The binder covers one side of an ACT domain-containing protein from Armatimonadota: the face of a helix rich in small, nonpolar side chains, and the edge of the strand beside it.

Target sequence: MTEITLPRRVVLLETDERAGLVAELTVVCAAEGISLEITTGSGHVLLTFAADDRTVERLRPGLESVPGVGRVRFYQVLPRRAPSVTPPF

The binder is a nanobody of 120 residues, numbered sequentially along its chain.

Starting design: QVQLQESGGGLVQAGGSLRLSCAASGREGMIIAMAWFRQTPGKEREFVAAISITGDFRLYADSVKGRLTISRGNAKNTVSLQMNVLKPDDTAVYYCAAYFIVSYQVLMYWGQGTQVTVSS

Predicted complex (target, then binder):
């Protein structure tokens, strides 16, 4: 009756600018089976995806291990305005 | 628009080997990674292995480390999965996936799957 909705996560990675970085980050995320969006900028990469806390905890060391990745910050996107409480079951 | 064609599946005895291949065509954007997943009936699709397009970065599920090897194929946009010391538990439909970057999105495409059956 109630469908489980995974929280949206935003991950900001401080990075070197090098060829292959985005592909390597994609490989790490593929291992967790997540669909992701990537935005790149000077010295950083922004990842956006839906995942539970366990998936985030598995991703953290994988992302941090990619060569050229420095500081990694995880954020959870909160709804702008939450609807009323879902009925119990 | 993007099509993935898997090959190399079949029936093999336990302890045997198979080599799966997958080719991606219909190029929109740039392929940045390719992967293999597998699925048994009644279970969710399980990650097996992934490789960056340069071939320099590979990742494996713990259940297949040391037995399965992902590599770039000889042809452009091709990936292979060498499967050694196969076990009945490796029986599944194996799906190829390809990851493309278009603008600021990574798009994932799936193949139709190829059956691997390992008999005891």
């Amino acid at each position: 009756m109630t469908e489980i909705t995974l929280p949206r996560r935003v991950v900001l990675l401080e990075t070197d600018e090098r060829a292959g970085l985005v592909a390597e980050l994609t490989v790490v995320c593929a291992a967790e089976g997540i669909s992701l969006e990537i935005t790149t900028g000077s010295g950083h990469v922004l990842l956006t995806f839906a995942a539970d806390d366990r998936t985030v905890e598995r991703l953290r060391p994988g992302l941090e291990s990619v060569p050229g990745v420095g500081r990694v910050r995880f954020y959870q996107v909160l709804p702008r305005r939450a609807p009323s409480v879902t009925p119990p079951f | 628009q993007v099509q993935l064609q898997e090959s190399g599946g079949g029936l093999v005895q336990a302890g045997g080997s198979l080599r799966l291949s997958c080719a991606a065509s219909g190029r929109e954007g740039m392929i940045i990674a390719m992967a293999w997943f597998r699925q048994t009936p009644g279970k969710e699709r399980e990650f097996v292995a992934a490789i960056s397009i340069t071939g320099d970065f590979r990742l494996y599920a713990d259940s297949v480390k040391g037995r399965l090897t992902i590599s770039r194929g000889n042809a452009k946009n091709t990936v292979s999965l060498q499967m050694n010391v196969l076990k009945p538990d490796d029986t599944a439909v194996y799906y190829c996936a390809a990851y493309f970057i278009v603008s600021y999105q990574v798009l994932m495409y799936w193949g139709q799957g190829t059956q691997v059956t390992v008999s005891s």

All structures here are computed, and each change in binding is a model's judgment of the predicted interface, not a measurement. Every mutant is built on and compared with the working design, the best one so far. Mutations are always in the binder, and the residues they touch are the target's.

## Positions 52 and 57

In CDR2, Ser52 grazes the target's Ala23 and Val27, while Phe57 rests on Glu24, Val27 and Val28. What does p.Ser52Met/p.Phe57Asn do?

It is expected to hurt, and the starting design stays. The model cannot place this mutant with confidence. Asparagine may cover the valines poorly, or methionine may crowd the helix.

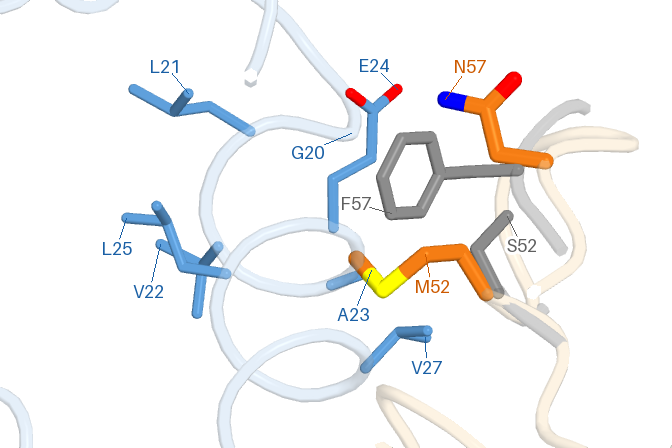
The p.Ser52Met/p.Phe57Asn mutant is laid onto the earlier pose near target Ala23, Glu24 and Val27, with old side chains gray, new ones orange and target residues blue. The close-ups each come from a single predicted structure, whose polar contacts are dashed; the text goes by what most predictions agree on, which may be fewer bonds.

## Position 32

Ile32 in CDR1 lies against Ala23 and Thr26 of the target helix. How does p.Ile32Arg fare?

This mutation is expected to hurt and is dropped. No reliable pose emerges, plausibly because a long, charged side chain suits this small, uncharged patch poorly.

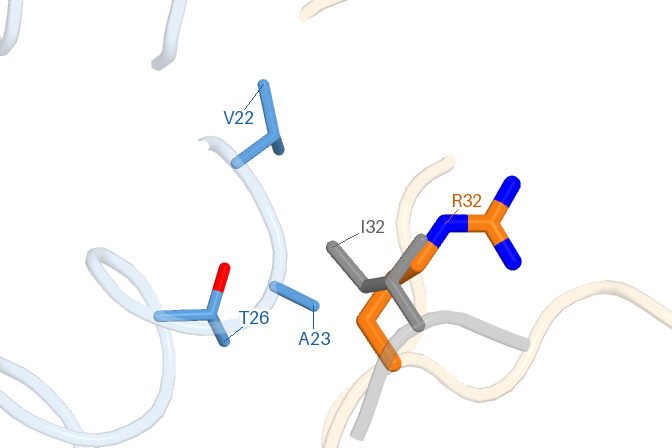
Mutation p.Ile32Arg is shown with target Val22, Ala23 and Thr26.

## Positions 32 and 99

Ile32 shares the target's Thr26 with Tyr99 of CDR3, which also touches Ala30. What happens when both become phenylalanine, in p.Ile32Phe/p.Tyr99Phe?

The pair is expected to hurt, so it is left behind. The binder's placement becomes uncertain. A ring may be too bulky at 32, though the loss of the hydroxyl at 99 could also matter.

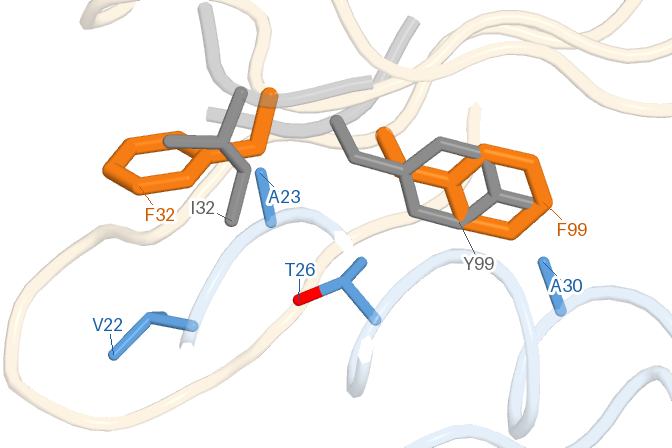
Mutations p.Ile32Phe/p.Tyr99Phe appear beside target Ala23, Thr26 and Ala30.

## Leucine at 32, arginine at 99

With Ile32 still on the target's Ala23 and Thr26, and Tyr99 on Thr26 and Ala30, what comes of p.Ile32Leu/p.Tyr99Arg?

These mutations are expected to hurt, and neither is kept. The model finds no convincing arrangement. Since leucine closely resembles isoleucine, the likelier cause is arginine's charge on a largely nonpolar surface.

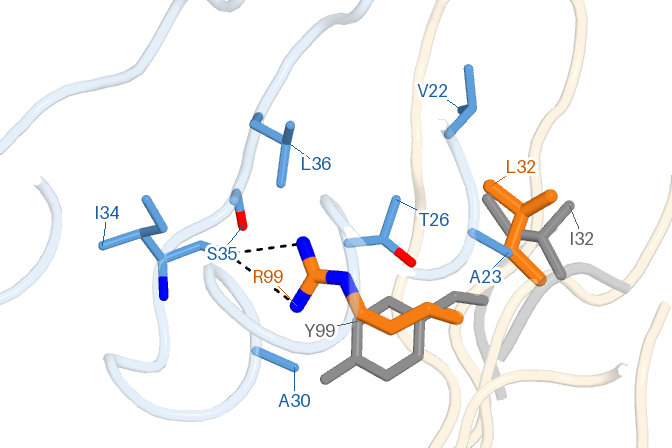
Mutations p.Ile32Leu/p.Tyr99Arg are drawn with target Ala23, Thr26, Ala30 and Leu36.

## Positions 33 and 107

Ala33 in CDR1 only brushes the target's Ala23, Thr26 and Val27, and Leu107 in CDR3 has no lasting contact. What is the effect of two polar replacements, p.Ala33Ser/p.Leu107Asn?

They are expected to help, and this mutant becomes the working design. Ser33 hydrogen-bonds to Thr26 and sits against Val27, while Asn107 hydrogen-bonds to Ser35. The binder's Tyr99 also gains contact with Cys29 and bonds to the backbone of Cys29 and Ile34. Pairing small polar groups with the target's hydroxyls probably steadies the fit, though either mutation could be responsible.

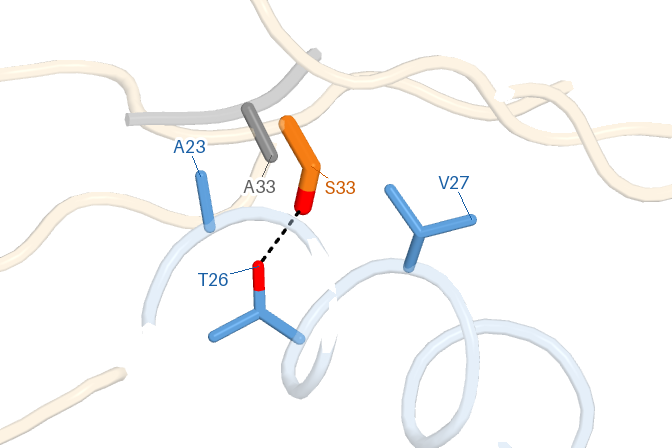
Mutation p.Ala33Ser is shown with target Ala23, Thr26 and Val27.

## Positions 59 and 99

Leu59 in CDR2 touches the target's Val27. Tyr99 now lies against Thr26, Cys29, Ala30, Ile34 and Leu36, with its bonds to the backbone. Where does p.Leu59Val/p.Tyr99Lys lead?

It is expected to hurt badly and is discarded. No trustworthy pose remains. Lysine would bring an unpaired charge among nonpolar residues, and the shorter valine may fall short of Val27.

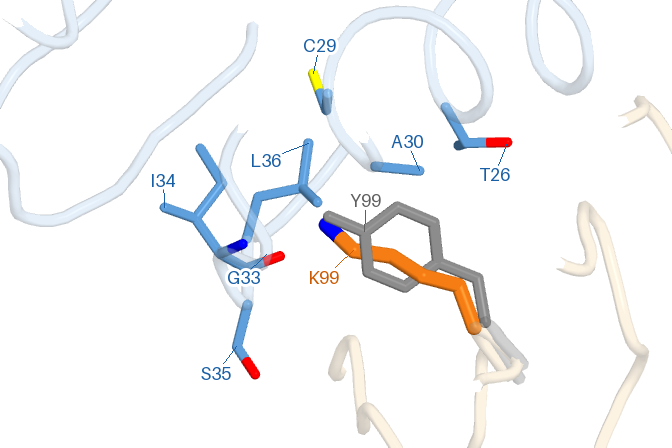
Mutation p.Tyr99Lys, laid onto the earlier pose, is shown with target Thr26, Cys29, Ala30, Ile34 and Leu36.

## Methionine at 99

Tyr99 keeps the same neighbors and its hydrogen bonds to the backbone of the target's Cys29 and Ile34. What does p.Tyr99Met do alone?

It is expected to help and is carried forward. Met99 touches Thr26, Cys29 and Ala30, giving up the hydrogen bonds and the contacts with Ile34 and Leu36. The contacts alone do not explain the gain. Perhaps a flexible, uncharged chain settles against the helix more easily than a rigid ring.

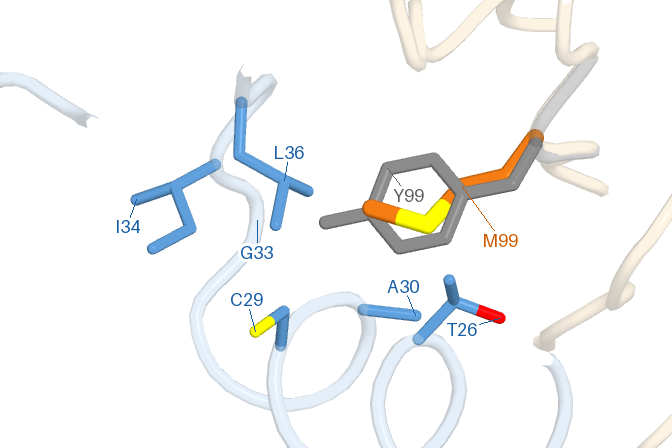
Mutation p.Tyr99Met appears with target Thr26, Cys29, Ala30, Ile34 and Leu36.

## Positions 57 and 99

Phe57 rests on the target's Glu24 and Val27, and Met99 on Thr26, Cys29 and Ala30. How does the conservative pair p.Phe57Tyr/p.Met99Leu turn out?

It is expected to hurt considerably, so the working design stands. Tyr57 keeps the same partners, but Leu99 no longer reaches Cys29. Branched leucine may fit where methionine does not suffice in length or vice versa, but here the lost contact points to a poorer fit for leucine, without isolating it as the cause.

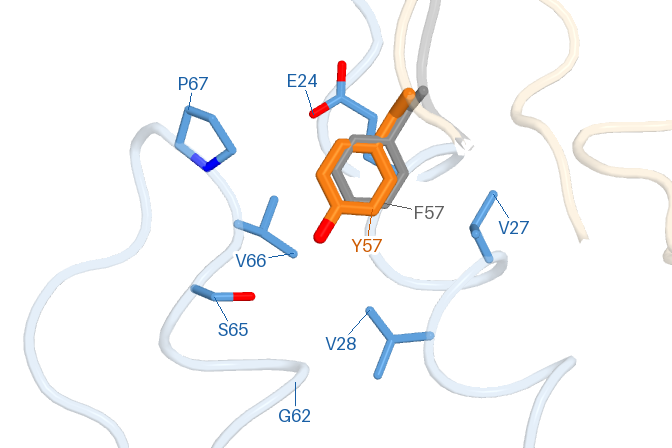
Mutation p.Phe57Tyr is drawn with target Glu24, Val27, Val66 and Pro67.

## Positions 33 and 57

Ser33 bonds to the target's Thr26 and touches Val27, while Phe57 covers Glu24 and Val27. What follows from p.Ser33Gln/p.Phe57Asp?

This mutant is expected to hurt a great deal and is set aside. Its position on the target is unresolved. Aspartate would put a negative charge near Glu24 and remove the ring from Val27, and glutamine may be too long for serine's place.

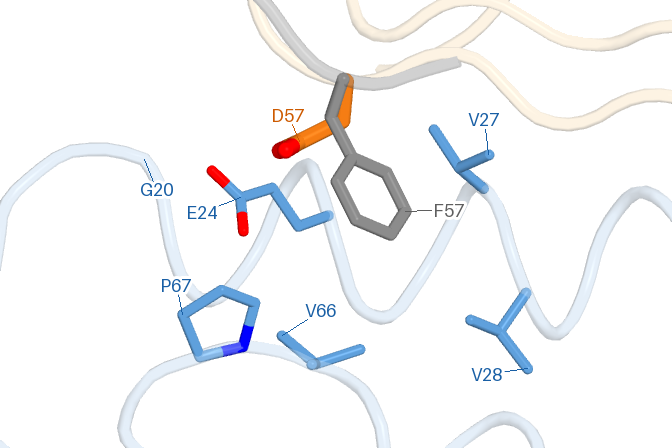
Mutation p.Phe57Asp, laid onto the earlier pose, is shown with target Glu24, Val27 and Val28.

## Positions 51 and 106

Ile51 in CDR2 hardly meets the target's Val27. Val106 in CDR3 contacts Thr26, Leu36 and Ile38, and its backbone hydrogen-bonds to that of Leu36. What does p.Ile51Val/p.Val106Pro bring?

It is expected to hurt severely and goes no further. The model cannot settle on a pose. Proline lacks a backbone amide hydrogen and restricts the chain's shape, so it probably disrupts pairing with the target strand, although the mutation at 51 may contribute.

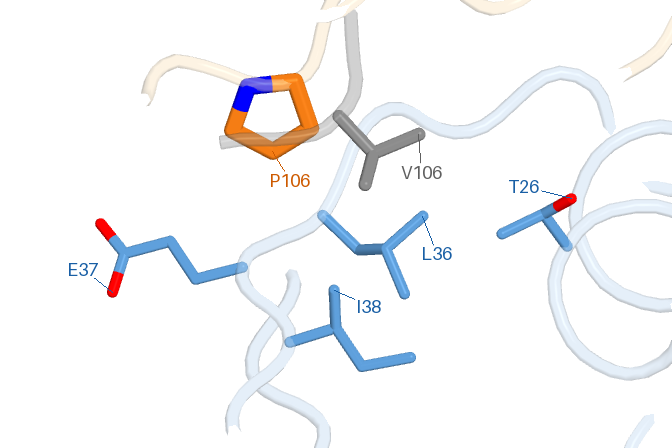
Mutation p.Val106Pro, laid onto the earlier pose, is shown with target Thr26, Leu36, Glu37 and Ile38.

## Positions 56 and 104

Asp56 in CDR2 has no consistent partner. Tyr104 in CDR3 lies on the target's Glu37 and Thr39 and pairs backbone to backbone with Ile38. How does p.Asp56Ser/p.Tyr104Asn compare?

The pair is expected to help, and both join the working design. Ser56 hydrogen-bonds to Glu24, and Asn104 keeps the backbone bond while losing the ring's contacts. Nearby, the binder's Ser52 gains Glu24, and Phe57 reaches Val66 and Pro67. Removing a negative charge may let CDR2 approach Glu24, but the effect of Asn104 cannot be separated out.

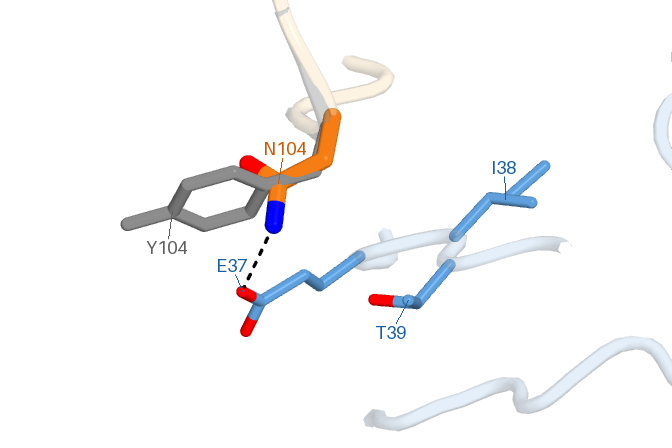
Mutation p.Tyr104Asn appears with target Glu37, Ile38 and Thr39.

## Positions 32 and 57

Ile32 sits on the target's Ala23 and Thr26, and Phe57 now spans Glu24, Val27, Val66 and Pro67. What happens with p.Ile32Leu/p.Phe57Tyr?

Together they are expected to help, and both are kept. Each retains its predecessor's partners, so their contacts offer little explanation. Elsewhere, the binder's Gln105 trades contact with Glu37 for a bond to the backbone of Leu36, and Val106 leaves Thr26. Both mutations appeared earlier in unfavorable mutants, which suggests that the accompanying mutations at 99 were at fault, though the background has changed too.

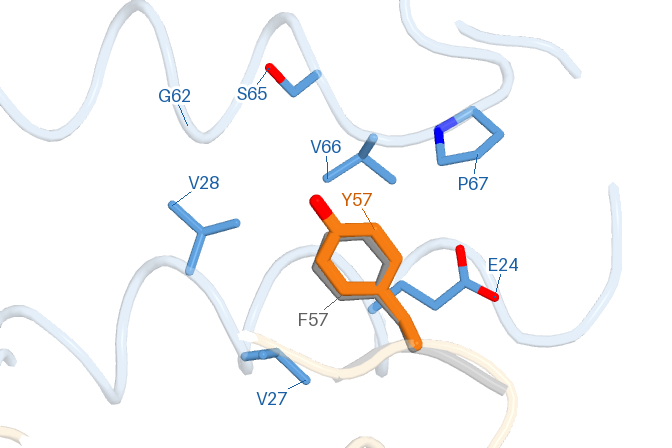
Mutation p.Phe57Tyr is shown with target Glu24, Val27, Ser65, Val66 and Pro67.

## Positions 56 and 99

Ser56 bonds to the target's Glu24, and Met99 lies on Thr26, Cys29 and Ala30. What is the result of p.Ser56Asp/p.Met99Arg?

It is expected to hurt greatly, leaving the working design unchanged. No dependable pose is found. Aspartate could repel Glu24, and arginine again brings charge to a nonpolar patch.

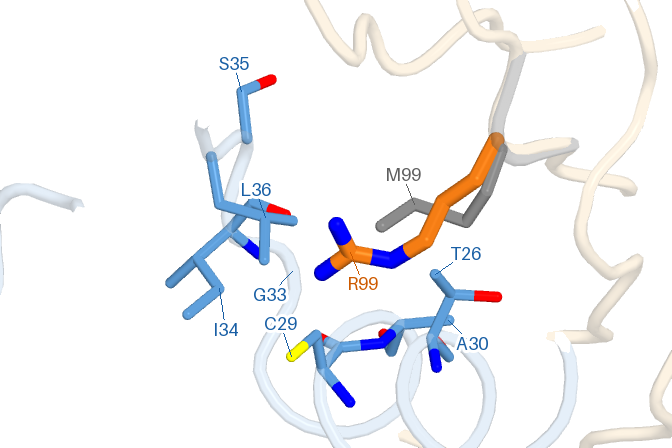
Mutation p.Met99Arg, laid onto the earlier pose, is drawn with target Thr26, Cys29, Ala30 and Leu36.

## Asparagine at 32, arginine at 99

Leu32 covers the target's Ala23 and Thr26, and Met99 continues along the helix to Cys29 and Ala30. How does p.Leu32Asn/p.Met99Arg do?

This pair is expected to hurt heavily and is not retained. The binder's placement is again in doubt, probably because polar groups replace nonpolar cover on both sides of Thr26.

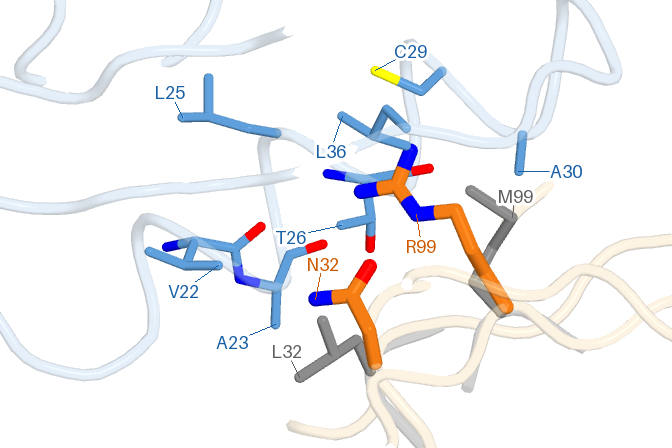
Mutations p.Leu32Asn/p.Met99Arg, laid onto the earlier pose, appear with target Ala23, Thr26, Cys29 and Ala30.

## Position 52

Ser52 sits against the target's Ala23 and Glu24. What does a larger side chain do here, in p.Ser52Tyr?

It is expected to hurt substantially, so serine stays. Tyr52 adds contact with Gly20, and the binder's Gln105 gains a bond to Glu37. However, Ser56 loses its bond to Glu24, and Tyr57 loses Val66 and Pro67. The ring seems to push the rest of CDR2 away from its partners.

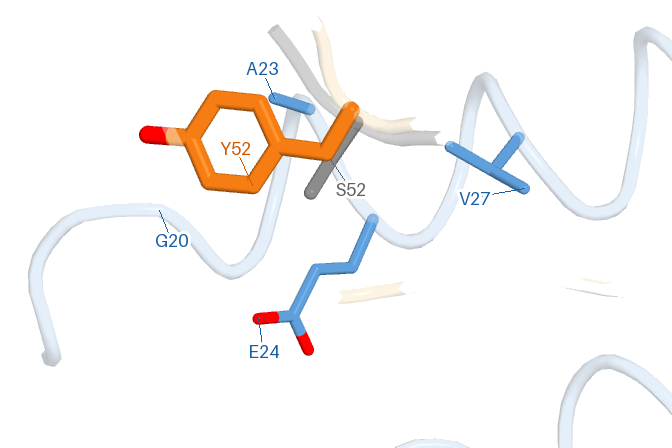
Mutation p.Ser52Tyr is shown with target Gly20, Ala23, Glu24 and Val27.

## Positions 50 and 105

Ala50 in CDR2 skims the target's Val27, and Gln105 in CDR3 bonds to the backbone of Leu36. What does p.Ala50Gly/p.Gln105Arg change?

It is expected to make little difference and is not adopted. Gly50 still only skims Val27, while Arg105 forms a salt bridge with Glu37. The binder's Tyr57 gains a bond to Ser65, Asn107 one to Ser35, and Leu59 touches Val27, but Phe37 leaves Ala31 and Met108 loses its backbone bond to Ser35. The gains and losses may simply cancel.

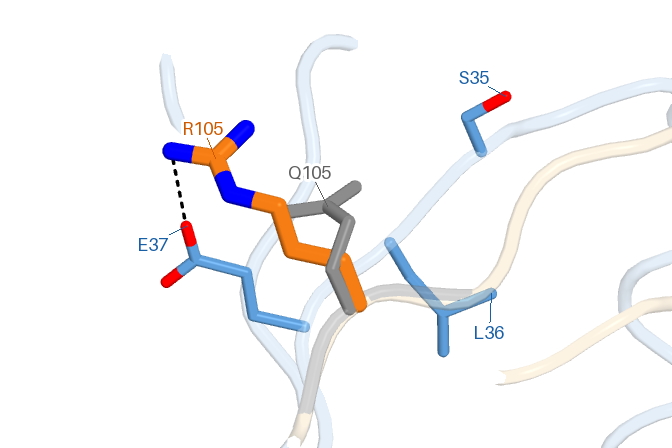
Mutation p.Gln105Arg is drawn with target Ser35, Leu36 and Glu37.

## What the target wants

The best design carries p.Ile32Leu/p.Ala33Ser/p.Asp56Ser/p.Phe57Tyr/p.Tyr99Met/p.Tyr104Asn/p.Leu107Asn. Its interface is predicted with confidence, and it is expected to bind far better than the starting design.

Final design: QVQLQESGGGLVQAGGSLRLSCAASGREGMILSMAWFRQTPGKEREFVAAISITGSYRLYADSVKGRLTISRGNAKNTVSLQMNVLKPDDTAVYYCAAMFIVSNQVNMYWGQGTQVTVSS

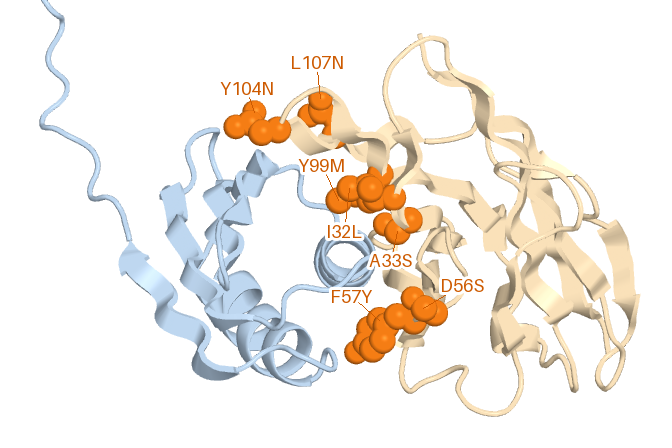
The whole final complex shows the target in pale blue, the binder in pale orange and the side chains that differ from the start as orange spheres.

Along the target helix, the predictions favor uncharged side chains of moderate size: binder Leu32 on Ala23 and Thr26, and Met99 on Thr26, Cys29 and Ala30. The small hydroxyl of binder Ser33 bonds to Thr26, and framework residues Phe37 and Phe47 cover the target's Ala31.

Around the target's Glu24, they favor a small residue at binder position 52, a neutral hydrogen-bond donor at 56, and an aromatic ring at 57 that extends over Val27, Val66 and Pro67.

At the strand edge, the modelled interface rests largely on backbone hydrogen bonds: binder Asn104 with Ile38, Gln105 and Val106 with Leu36, and Met108 with Ser35. Val106 adds nonpolar contact with Leu36 and Ile38, whereas a salt bridge to Glu37 came with no net predicted gain.

The predictions argue against arginine at binder position 32 and a bulky ring at 52. Less directly, since these came with other mutations, they disfavor positive charge or leucine at 99, negative charge near the target's Glu24, loss of the ring at 57, and proline where CDR3 pairs with the strand.